The target is bacterial methylated-DNA--protein-cysteine methyltransferase: MNKYTGYIKVSAGIIKIICSEEYVLSVSFSDIIKENDKGSEVLDKALKQMNEYFSGERKKFDLPLYFEGTEFQKSVWNELRKIPYGTTVSYKDIAEGINNEKAVRAVGNANNKNKIMIIVPCHRVIGKNGKLVGFAGGLDKKEFLLEHEKKFM

The starting nanobody, numbered sequentially along its chain: QVQLQESGGGLVQPGGSLTLSCAASGYIDSIIIMGWFRQAPGKENEGVAAILTDTGKTTYADSVKGRFTISRDNAKDTVYLRMNSLKPEDTAIYYCASSNVLRGAFSNYNYWGQGTQVTVSS

This is the structural model for those sequences.
């Protein structure tokens, strides 16, 4: 599987996007930039949509995604995709949404292992009482994304 | 938003030299790459030289390797294109460009200057 990498510099840091020919594979914050000789149609589309998201013009992504994980993890990540822009839900809401209401801790673990940040909106899941918990990119990045969406809502 | 202003174009004899400059202003902290492009009469716009702002790594089109040098002055937010051994084929409008997006050295540029004419007379 050939992989294609691109970057977007935003106020919170550098976002790295990795795609195959057909799918978005990962979105993460990165401290390192490396020029890439090759692009793909999916990568160019993802870079454009991500830039639109940070300009405030885009509220919903239209990109093909590839999930690598357990069936439970995939169920969580697909449920995350239903959370509307500018809103938040609890870990319990996600557990109920996948018909496994007792799996709240496991949902939190799956949320933290999301490899396709922002597009799969793991930042929109928060703890009870509004506390920010668990985010692979760090809580400062989670807060940044939530504030971004509130600003452009 | 980034604004780019080119200067330094003009008329030069074959074999001569010229240095273009590009001053960036606005939200320059968002810039990840800067580059020079050119468009000759009747031809497509083409990448000439590019520089990554974080590392200073440079990339050149094959047609200008060994003759052109891109460089950057962080203190003045300025990028230069030093052009040596100029040929009539280098006659073009030269554009400075920048981007907050990086995929390849000459793709996905979203801010452009107005261009400066370079004419290499025979």
């Amino acid at each position: 599987m050939n992989k294609y990498t691109g970057y977007i510099k935003v106020s919170a840091g550098i976002i790295k996007i990795i795609c195959s020919e057909e799918y978005v594979l990962s979105v993460s914050f990165s401290d390192i930039i490396k020029e890439n000789d090759k692009g793909s149609e999916v990568l160019d589309k993802a870079l454009k949509q991500m830039n639109e998201y940070f300009s405030g013009e885009r509220k919903k992504f239209d990109l093909p995604l590839y999930f690598e994980g357990t069936e439970f993890q995939k169920s969580v990540w697909n449920e995350l995709r239903k959370i509307p822009y500018g809103t938040t839900v609890s870990y319990k809401d996600i557990a109920e949404g996948i018909n496994n209401e007792k799996a709240v801790r496991a949902v939190g673990n799956a949320n933290n292992k999301n490899k396709i940040m922002i597009i799969v909106p793991c930042h929109r899941v928060i703890g009870k009482n509004g506390k920010l918990v668990g985010f692979a990119g760090g809580l400062d990045k989670k807060e940044f994304l939530l504030e971004h969406e509130k600003k452009f809502m | 938003q980034v604004q780019l202003q080119e200067s330094g174009g003009g008329l030069v004899q074959p074999g001569g030299s010229l240095t273009l400059s590009c001053a960036a202003s606005g939200y320059i902290d968002s810039i990840i790459i800067m580059g020079w492009f050119r468009q000759a009469p009747g031809k497509e716009n083409e990448g000439v030289a590019a520089i990554l702002t974080d590392t200073g790594k440079t990339t050149y089109a094959d047609s200008v390797k060994g003759r052109f040098t891109i460089s950057r002055d962080n203190a003045k937010d300025t990028v230069y294109l030093r052009m040596n051994s100029l040929k009539p084929e280098d006659t073009a409008i030269y554009y400075c460009a920048s981007s907050n997006v990086l995929r390849g050295a000459f793709s996905n540029y979203n801010y452009w200057g107005q261009g400066t004419q370079v004419t290499v007379s025979s």

None of these binders has been made or tested, so all structures and binding effects are predictions.

What happens when the binder's isoleucine 32 goes to glycine and leucine 102 to methionine? The variant ranks worse. In CDR1, Ile32 rests against target Lys9 and Ile33, a contact that glycine, with no side chain, largely gives up. In CDR3, Met102 keeps the backbone hydrogen bond to target Tyr7 and trades contact with Glu35 for Ile8 and Lys9. Binder Asp29 also loses its backbone hydrogen bond to Lys9. The starting design remains the template.

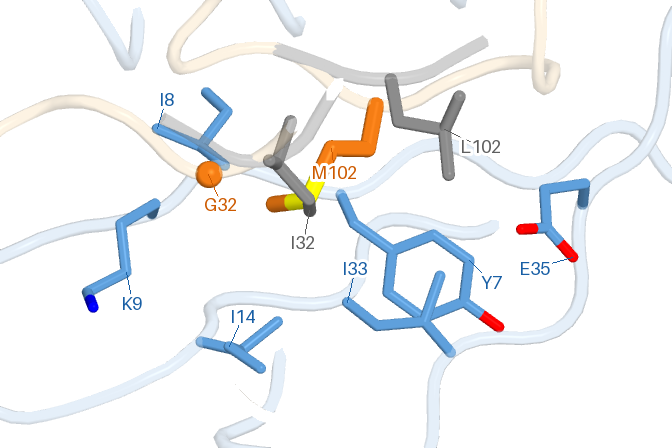
Isoleucine 32 to glycine and leucine 102 to methionine near target Tyr7, Lys9 and Ile33, with old side chains gray, new ones orange and target residues blue. The close-ups each come from a single predicted structure, whose polar contacts are dashed; a bond that most other predictions lack is treated as absent in the text.

How do serine 30 to threonine and leucine 102 to glutamine fare? Predicted affinity is lower. Thr30, like serine, only grazes target Lys9. Gln102 keeps its backbone bond but no longer packs against target Tyr7 or Glu35, and binder Arg103 loses a backbone bond to Asn36. A polar amide is probably a poor partner for the tyrosine ring.

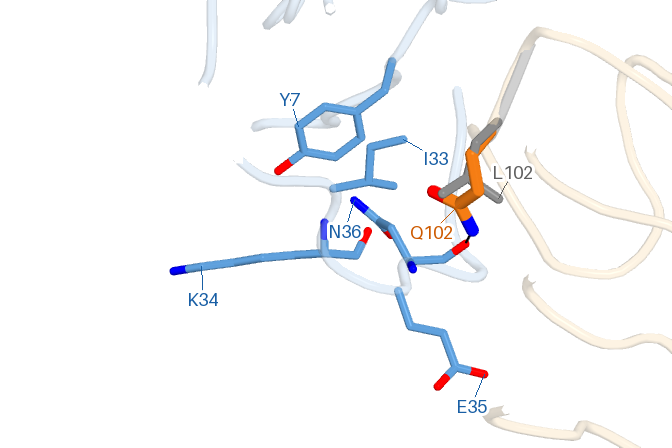
Leucine 102 to glutamine, with target Tyr7, Ile33 and Glu35.

What about serine 30 to threonine with asparagine 100 to serine and asparagine 108 to methionine? This variant ranks better and becomes the template. Thr30 now leans on target Val10. In CDR3, Met108 lies against target Leu47, where asparagine only brushed Asp44. Ser100 keeps the main-chain pairing with Lys9 but drops asparagine's other bonds to Lys9 and Asn51, while binder Val101 gains contact with Asn51. Added nonpolar contact may outweigh the lost hydrogen bonds, which include backbone bonds from binder Asp29 and Arg103.

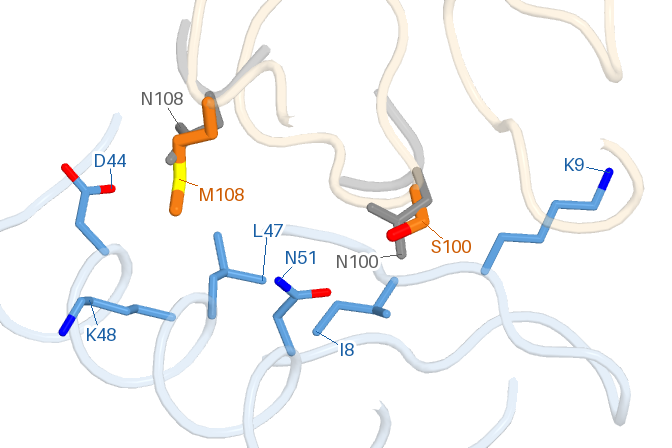
Asparagine 100 to serine and asparagine 108 to methionine, with target Lys9, Leu47 and Asn51.

What follows from isoleucine 32 to arginine and arginine 103 to leucine? The variant ranks far worse, and its position on the target is too uncertain to read contacts from. Arginine at 32 would bring positive charge near target Lys9, while leucine at 103 cannot form the template's salt bridge to Asp44. Either could contribute.

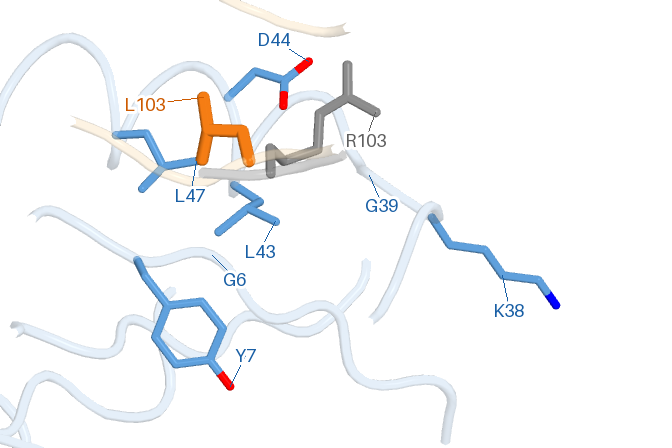
Arginine 103 to leucine, laid onto the template's pose, with target Leu43, Asp44 and Leu47.

Suppose threonine 30 goes to tyrosine, isoleucine 31 to tryptophan and methionine 108 back to asparagine? The predicted effect is strongly negative. Tyr30 reaches target Ser11 as well as Val10, but Trp31 still only skims Lys9. Asn108 gives up the packing against target Leu47, a plausible cost even though binder Arg103 regains its backbone bond to Asn36.

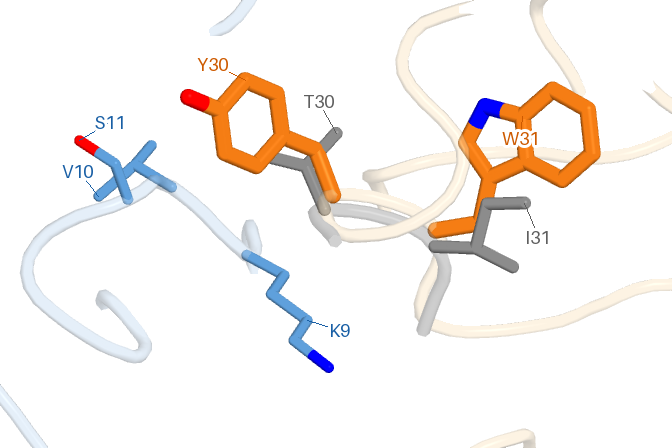
Threonine 30 to tyrosine and isoleucine 31 to tryptophan, with target Lys9, Val10 and Ser11.

How does CDR3 respond to serine 100 to phenylalanine, arginine 103 to histidine and glycine 104 to tyrosine? Predicted affinity is lower. Phe100 adds contact with target Ile8, Asn51 and Phe54, while Tyr104 finds no lasting partner. His103 hydrogen-bonds to target Asp44 but loses the salt bridge and arginine's packing along Gly39, Leu43 and Leu47. Binder Ala105 also loses a backbone bond to Asp37. These losses may outweigh new contacts made by binder Asp29 and Met108.

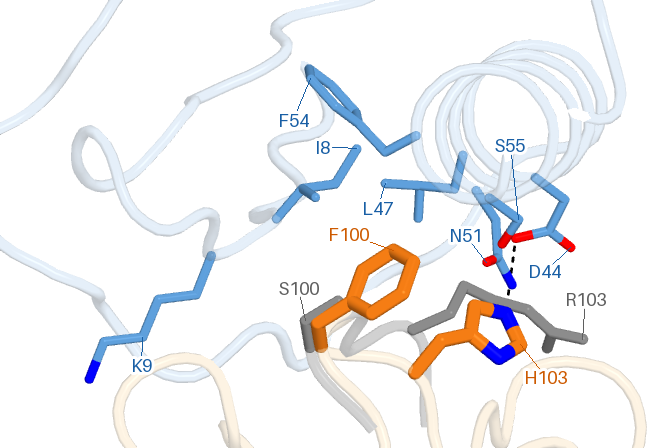
Serine 100 to phenylalanine and arginine 103 to histidine, with the template laid onto the new pose, near target Ile8, Asp44 and Phe54.

What do aspartate 29 to glutamine and valine 101 to isoleucine do? They are expected to enhance affinity, and the variant becomes the template. Position 29 stays at the fringe of target Lys9, and Ile101 meets the same target residues as valine: Ile8, Leu47 and Asn51. Its extra carbon may fill this largely nonpolar site more snugly, but the unchanged contacts leave the gain unexplained.

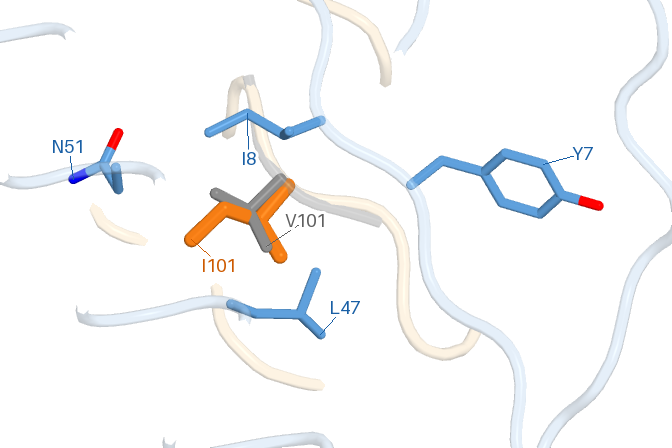
Valine 101 to isoleucine, with target Ile8, Leu47 and Asn51.

What comes of isoleucine 32 to aspartate with leucine 52 to alanine? The variant ranks far worse, with no reliable placement on the target. Aspartate might seem a match for target Lys9, but it replaces a nonpolar side chain that also covers Ile33. Leu52, in CDR2, hardly meets target Glu35, though shrinking it could unsettle the binder's own loops.

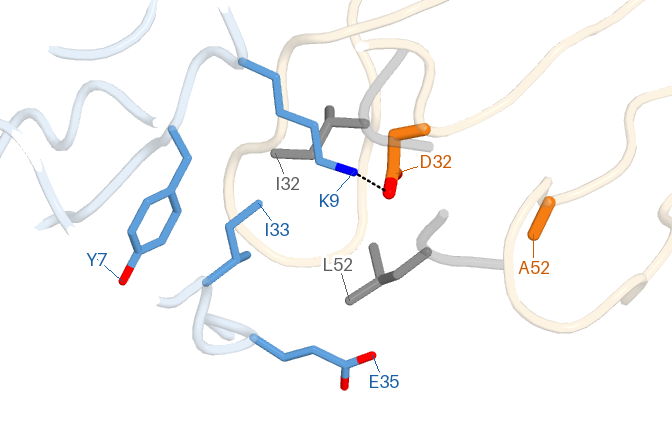
Isoleucine 32 to aspartate and leucine 52 to alanine, with target Lys9, Ile33 and Glu35.

And leucine 52 to phenylalanine with methionine 108 to phenylalanine? Predicted affinity is much lower. Phe52 remains marginal to target Glu35, while Phe108 keeps methionine's contacts with Asp44 and Leu47 and adds Lys48. The contacts do not account for the drop, although rigid rings may fit less easily than the side chains they replace.

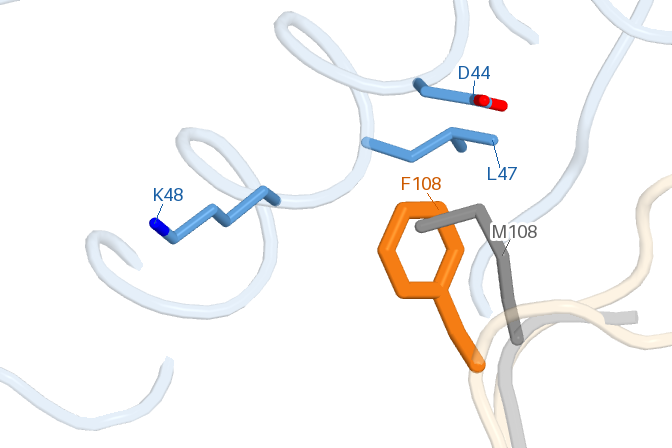
Methionine 108 to phenylalanine, with target Asp44, Leu47 and Lys48.

Where do arginine 103 to methionine and alanine 105 to phenylalanine lead? The ranking is about the same, and the template is kept. Met103 loses the salt bridge but lies along target Gly39, Leu43, Asp44 and Leu47. Phe105 makes no steady contact, and binder Met108 picks up Lys48. A long, flexible side chain at 103 can apparently serve without a charge, at least in this combination.

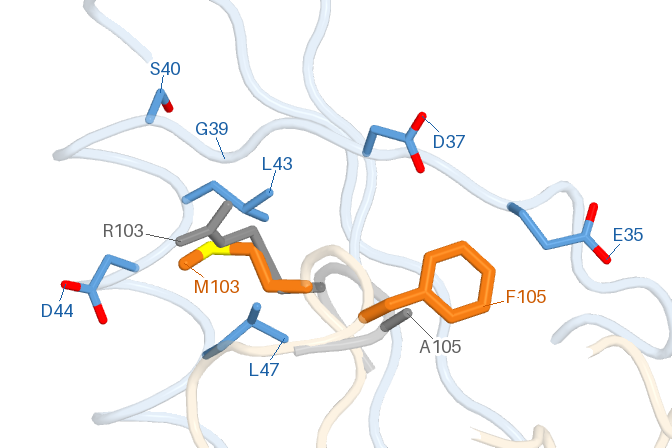
Arginine 103 to methionine and alanine 105 to phenylalanine, with target Asp37, Leu43, Asp44 and Leu47.

What if isoleucine 32 goes to arginine, arginine 103 to histidine and glycine 104 to glutamate? The predicted effect is strongly negative, and no dependable binding arrangement emerges. A charge again replaces the nonpolar contact with target Lys9 and Ile33, and histidine shortens the side chain that spans Leu43 to Leu47. Glu104 would also put an acid near target Asp37. Their separate effects are unknown.

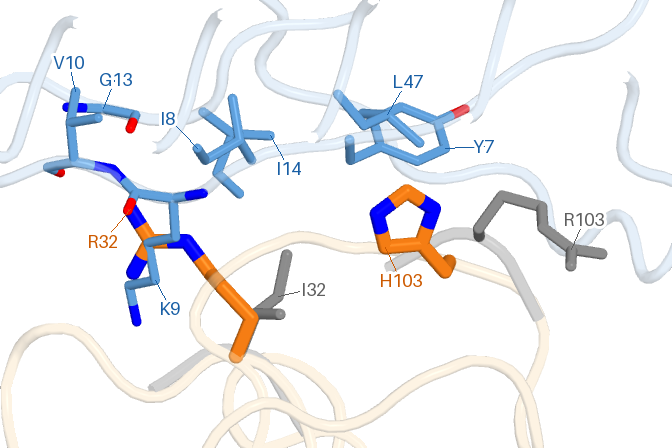
Isoleucine 32 to arginine and arginine 103 to histidine, laid onto the template's pose, with target Tyr7, Lys9 and Leu47.

How do aspartate 54 to glycine and methionine 108 to leucine compare with the template? They rank far worse, and the modelled complex is unreliable. Glycine removes the CDR2 carboxylate that forms a salt bridge with target Lys9, a likely cost. Leucine stays nonpolar, but its branched shape may sit differently against target Asp44 and Leu47.

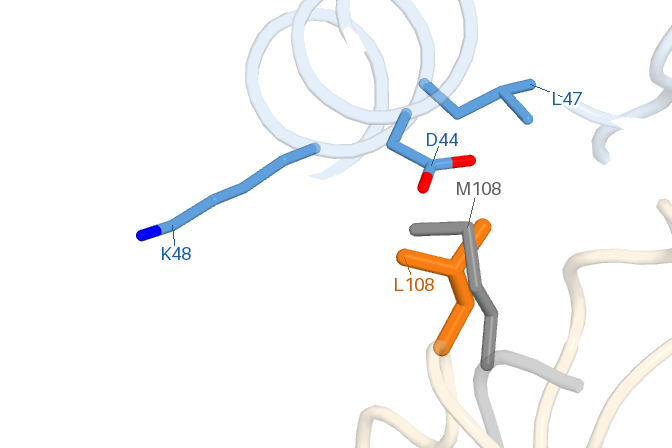
Methionine 108 to leucine, with target Asp44, Leu47 and Lys48.

What is the effect of serine 100 to histidine and arginine 103 to phenylalanine? The pair is expected to reduce affinity sharply. His100 keeps the hydrogen bonds that serine makes in this template, to target Lys9 and Asn51, and adds contact with Ile8. Phe103 covers arginine's site and gains a backbone bond to Asn36, but has no salt bridge. Since methionine does without that bridge, ring bulk is a likelier problem, and binder Leu102 does lose contact with target Ile33.

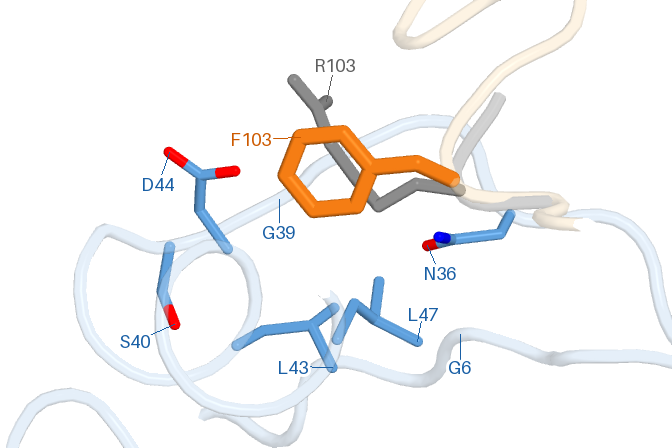
Arginine 103 to phenylalanine, with target Asn36, Leu43, Asp44 and Leu47.

What happens with lysine 57 to arginine and leucine 102 to tyrosine? Predicted affinity is higher, and both substitutions enter the template. In CDR2, Arg57 exchanges lysine's salt bridge to target Glu35 for a hydrogen bond to the backbone of Ile33. Tyr102 retains leucine's backbone bond to target Tyr7 and its packing against Tyr7 and Ile33. A broad aromatic ring may suit that surface better, though either substitution could carry the gain.

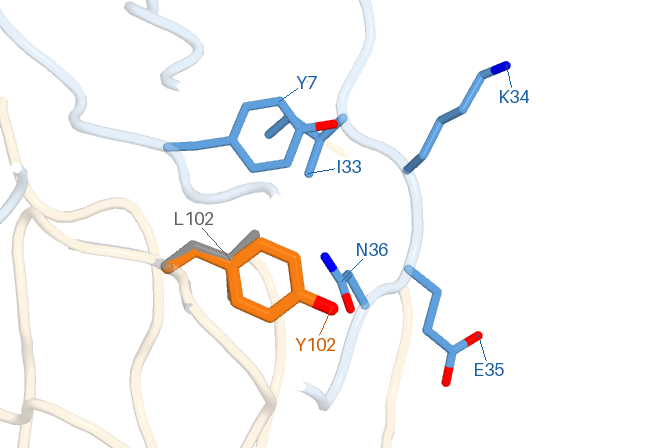
Leucine 102 to tyrosine, with target Tyr7, Ile33 and Glu35.

How about isoleucine 101 to threonine, arginine 103 to leucine and alanine 105 to threonine? The variant ranks far worse. Smaller, polar Thr101 holds on to target Ile8 but lets go of Leu47 and Asn51. Leu103 keeps arginine's packing yet no longer engages Asp44, and Thr105 loses alanine's backbone bond to Asp37. Together these probably loosen CDR3's hold on the target helix and the loop before it.

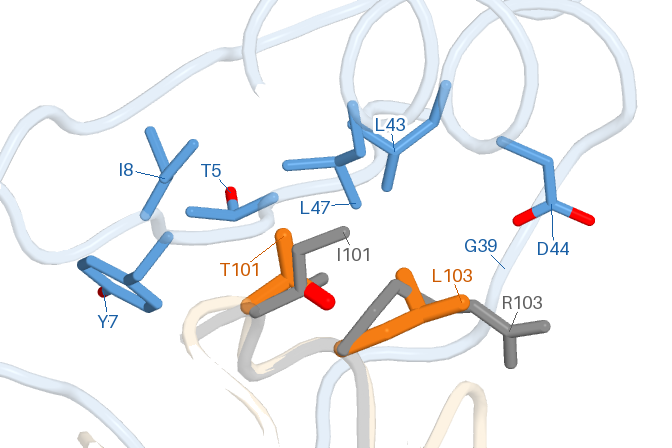
Isoleucine 101 to threonine and arginine 103 to leucine, with target Ile8, Asp44 and Leu47.

What results from aspartate 54 to glutamate and tyrosine 102 to arginine? Predicted affinity is much lower. Arg102 preserves tyrosine's contacts and adds a salt bridge to target Glu35. Glu54, despite its unchanged charge, loses the bridge to Lys9, suggesting that length matters here. Binder Arg57 and Ser100 also lose hydrogen bonds and Met108 leaves target Asp44, though binder Asn110 gains a bond to Asn51.

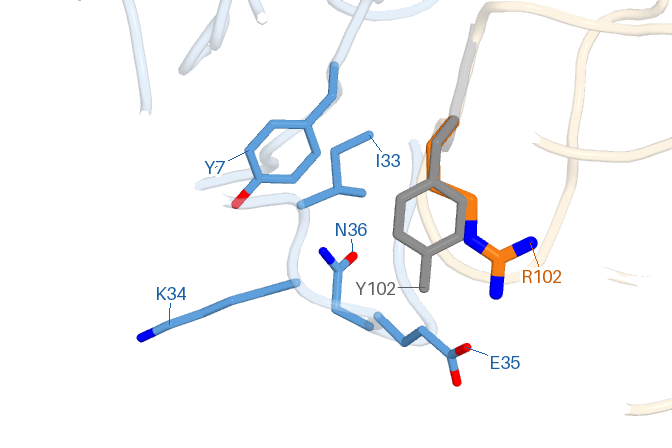
Tyrosine 102 to arginine, with target Tyr7, Ile33 and Glu35.

The best design carries Gln29, Thr30, Arg57, Ser100, Ile101, Tyr102 and Met108, ranks far better than the start and has a confidently predicted interface: QVQLQESGGGLVQPGGSLTLSCAASGYIQTIIIMGWFRQAPGKENEGVAAILTDTGRTTYADSVKGRFTISRDNAKDTVYLRMNSLKPEDTAIYYCASSSIYRGAFSMYNYWGQGTQVTVSS

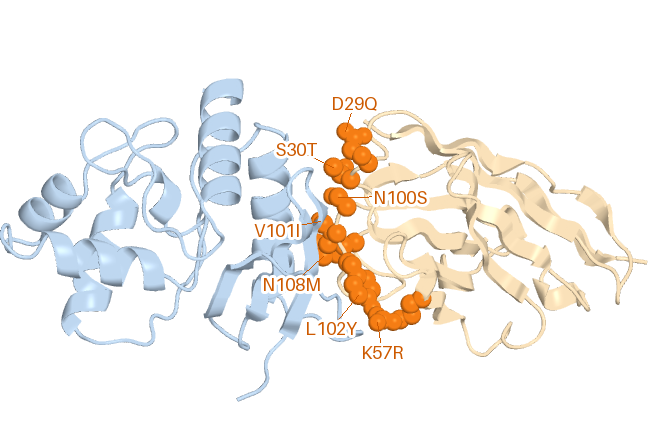
The final complex, with the target pale blue, the binder pale orange and side chains that differ from the start as orange spheres.

The predictions favor a CDR3 that pairs with the target strand, through backbone bonds from binder positions 100 and 102 to Lys9 and Tyr7. Preferred side chains are a small serine at 100, isoleucine at 101 against Ile8 and Leu47, and tyrosine at 102 against Tyr7 and Ile33. Along the target helix, they favor long, flexible side chains: arginine or methionine at 103 and methionine at 108, both reaching Asp44 and Leu47. Around target Lys9 and Ile33, they favor binder Thr30 and Ile32 for packing, Asp54 for the salt bridge and Arg57 for a hydrogen bond to the target backbone.

They disfavor glycine or a charge at 32, replacing Asp54, rings at 100, 103 or 108, threonine at 101, and glutamine or arginine at 102. Because every variant combines substitutions, each of these preferences is an inference.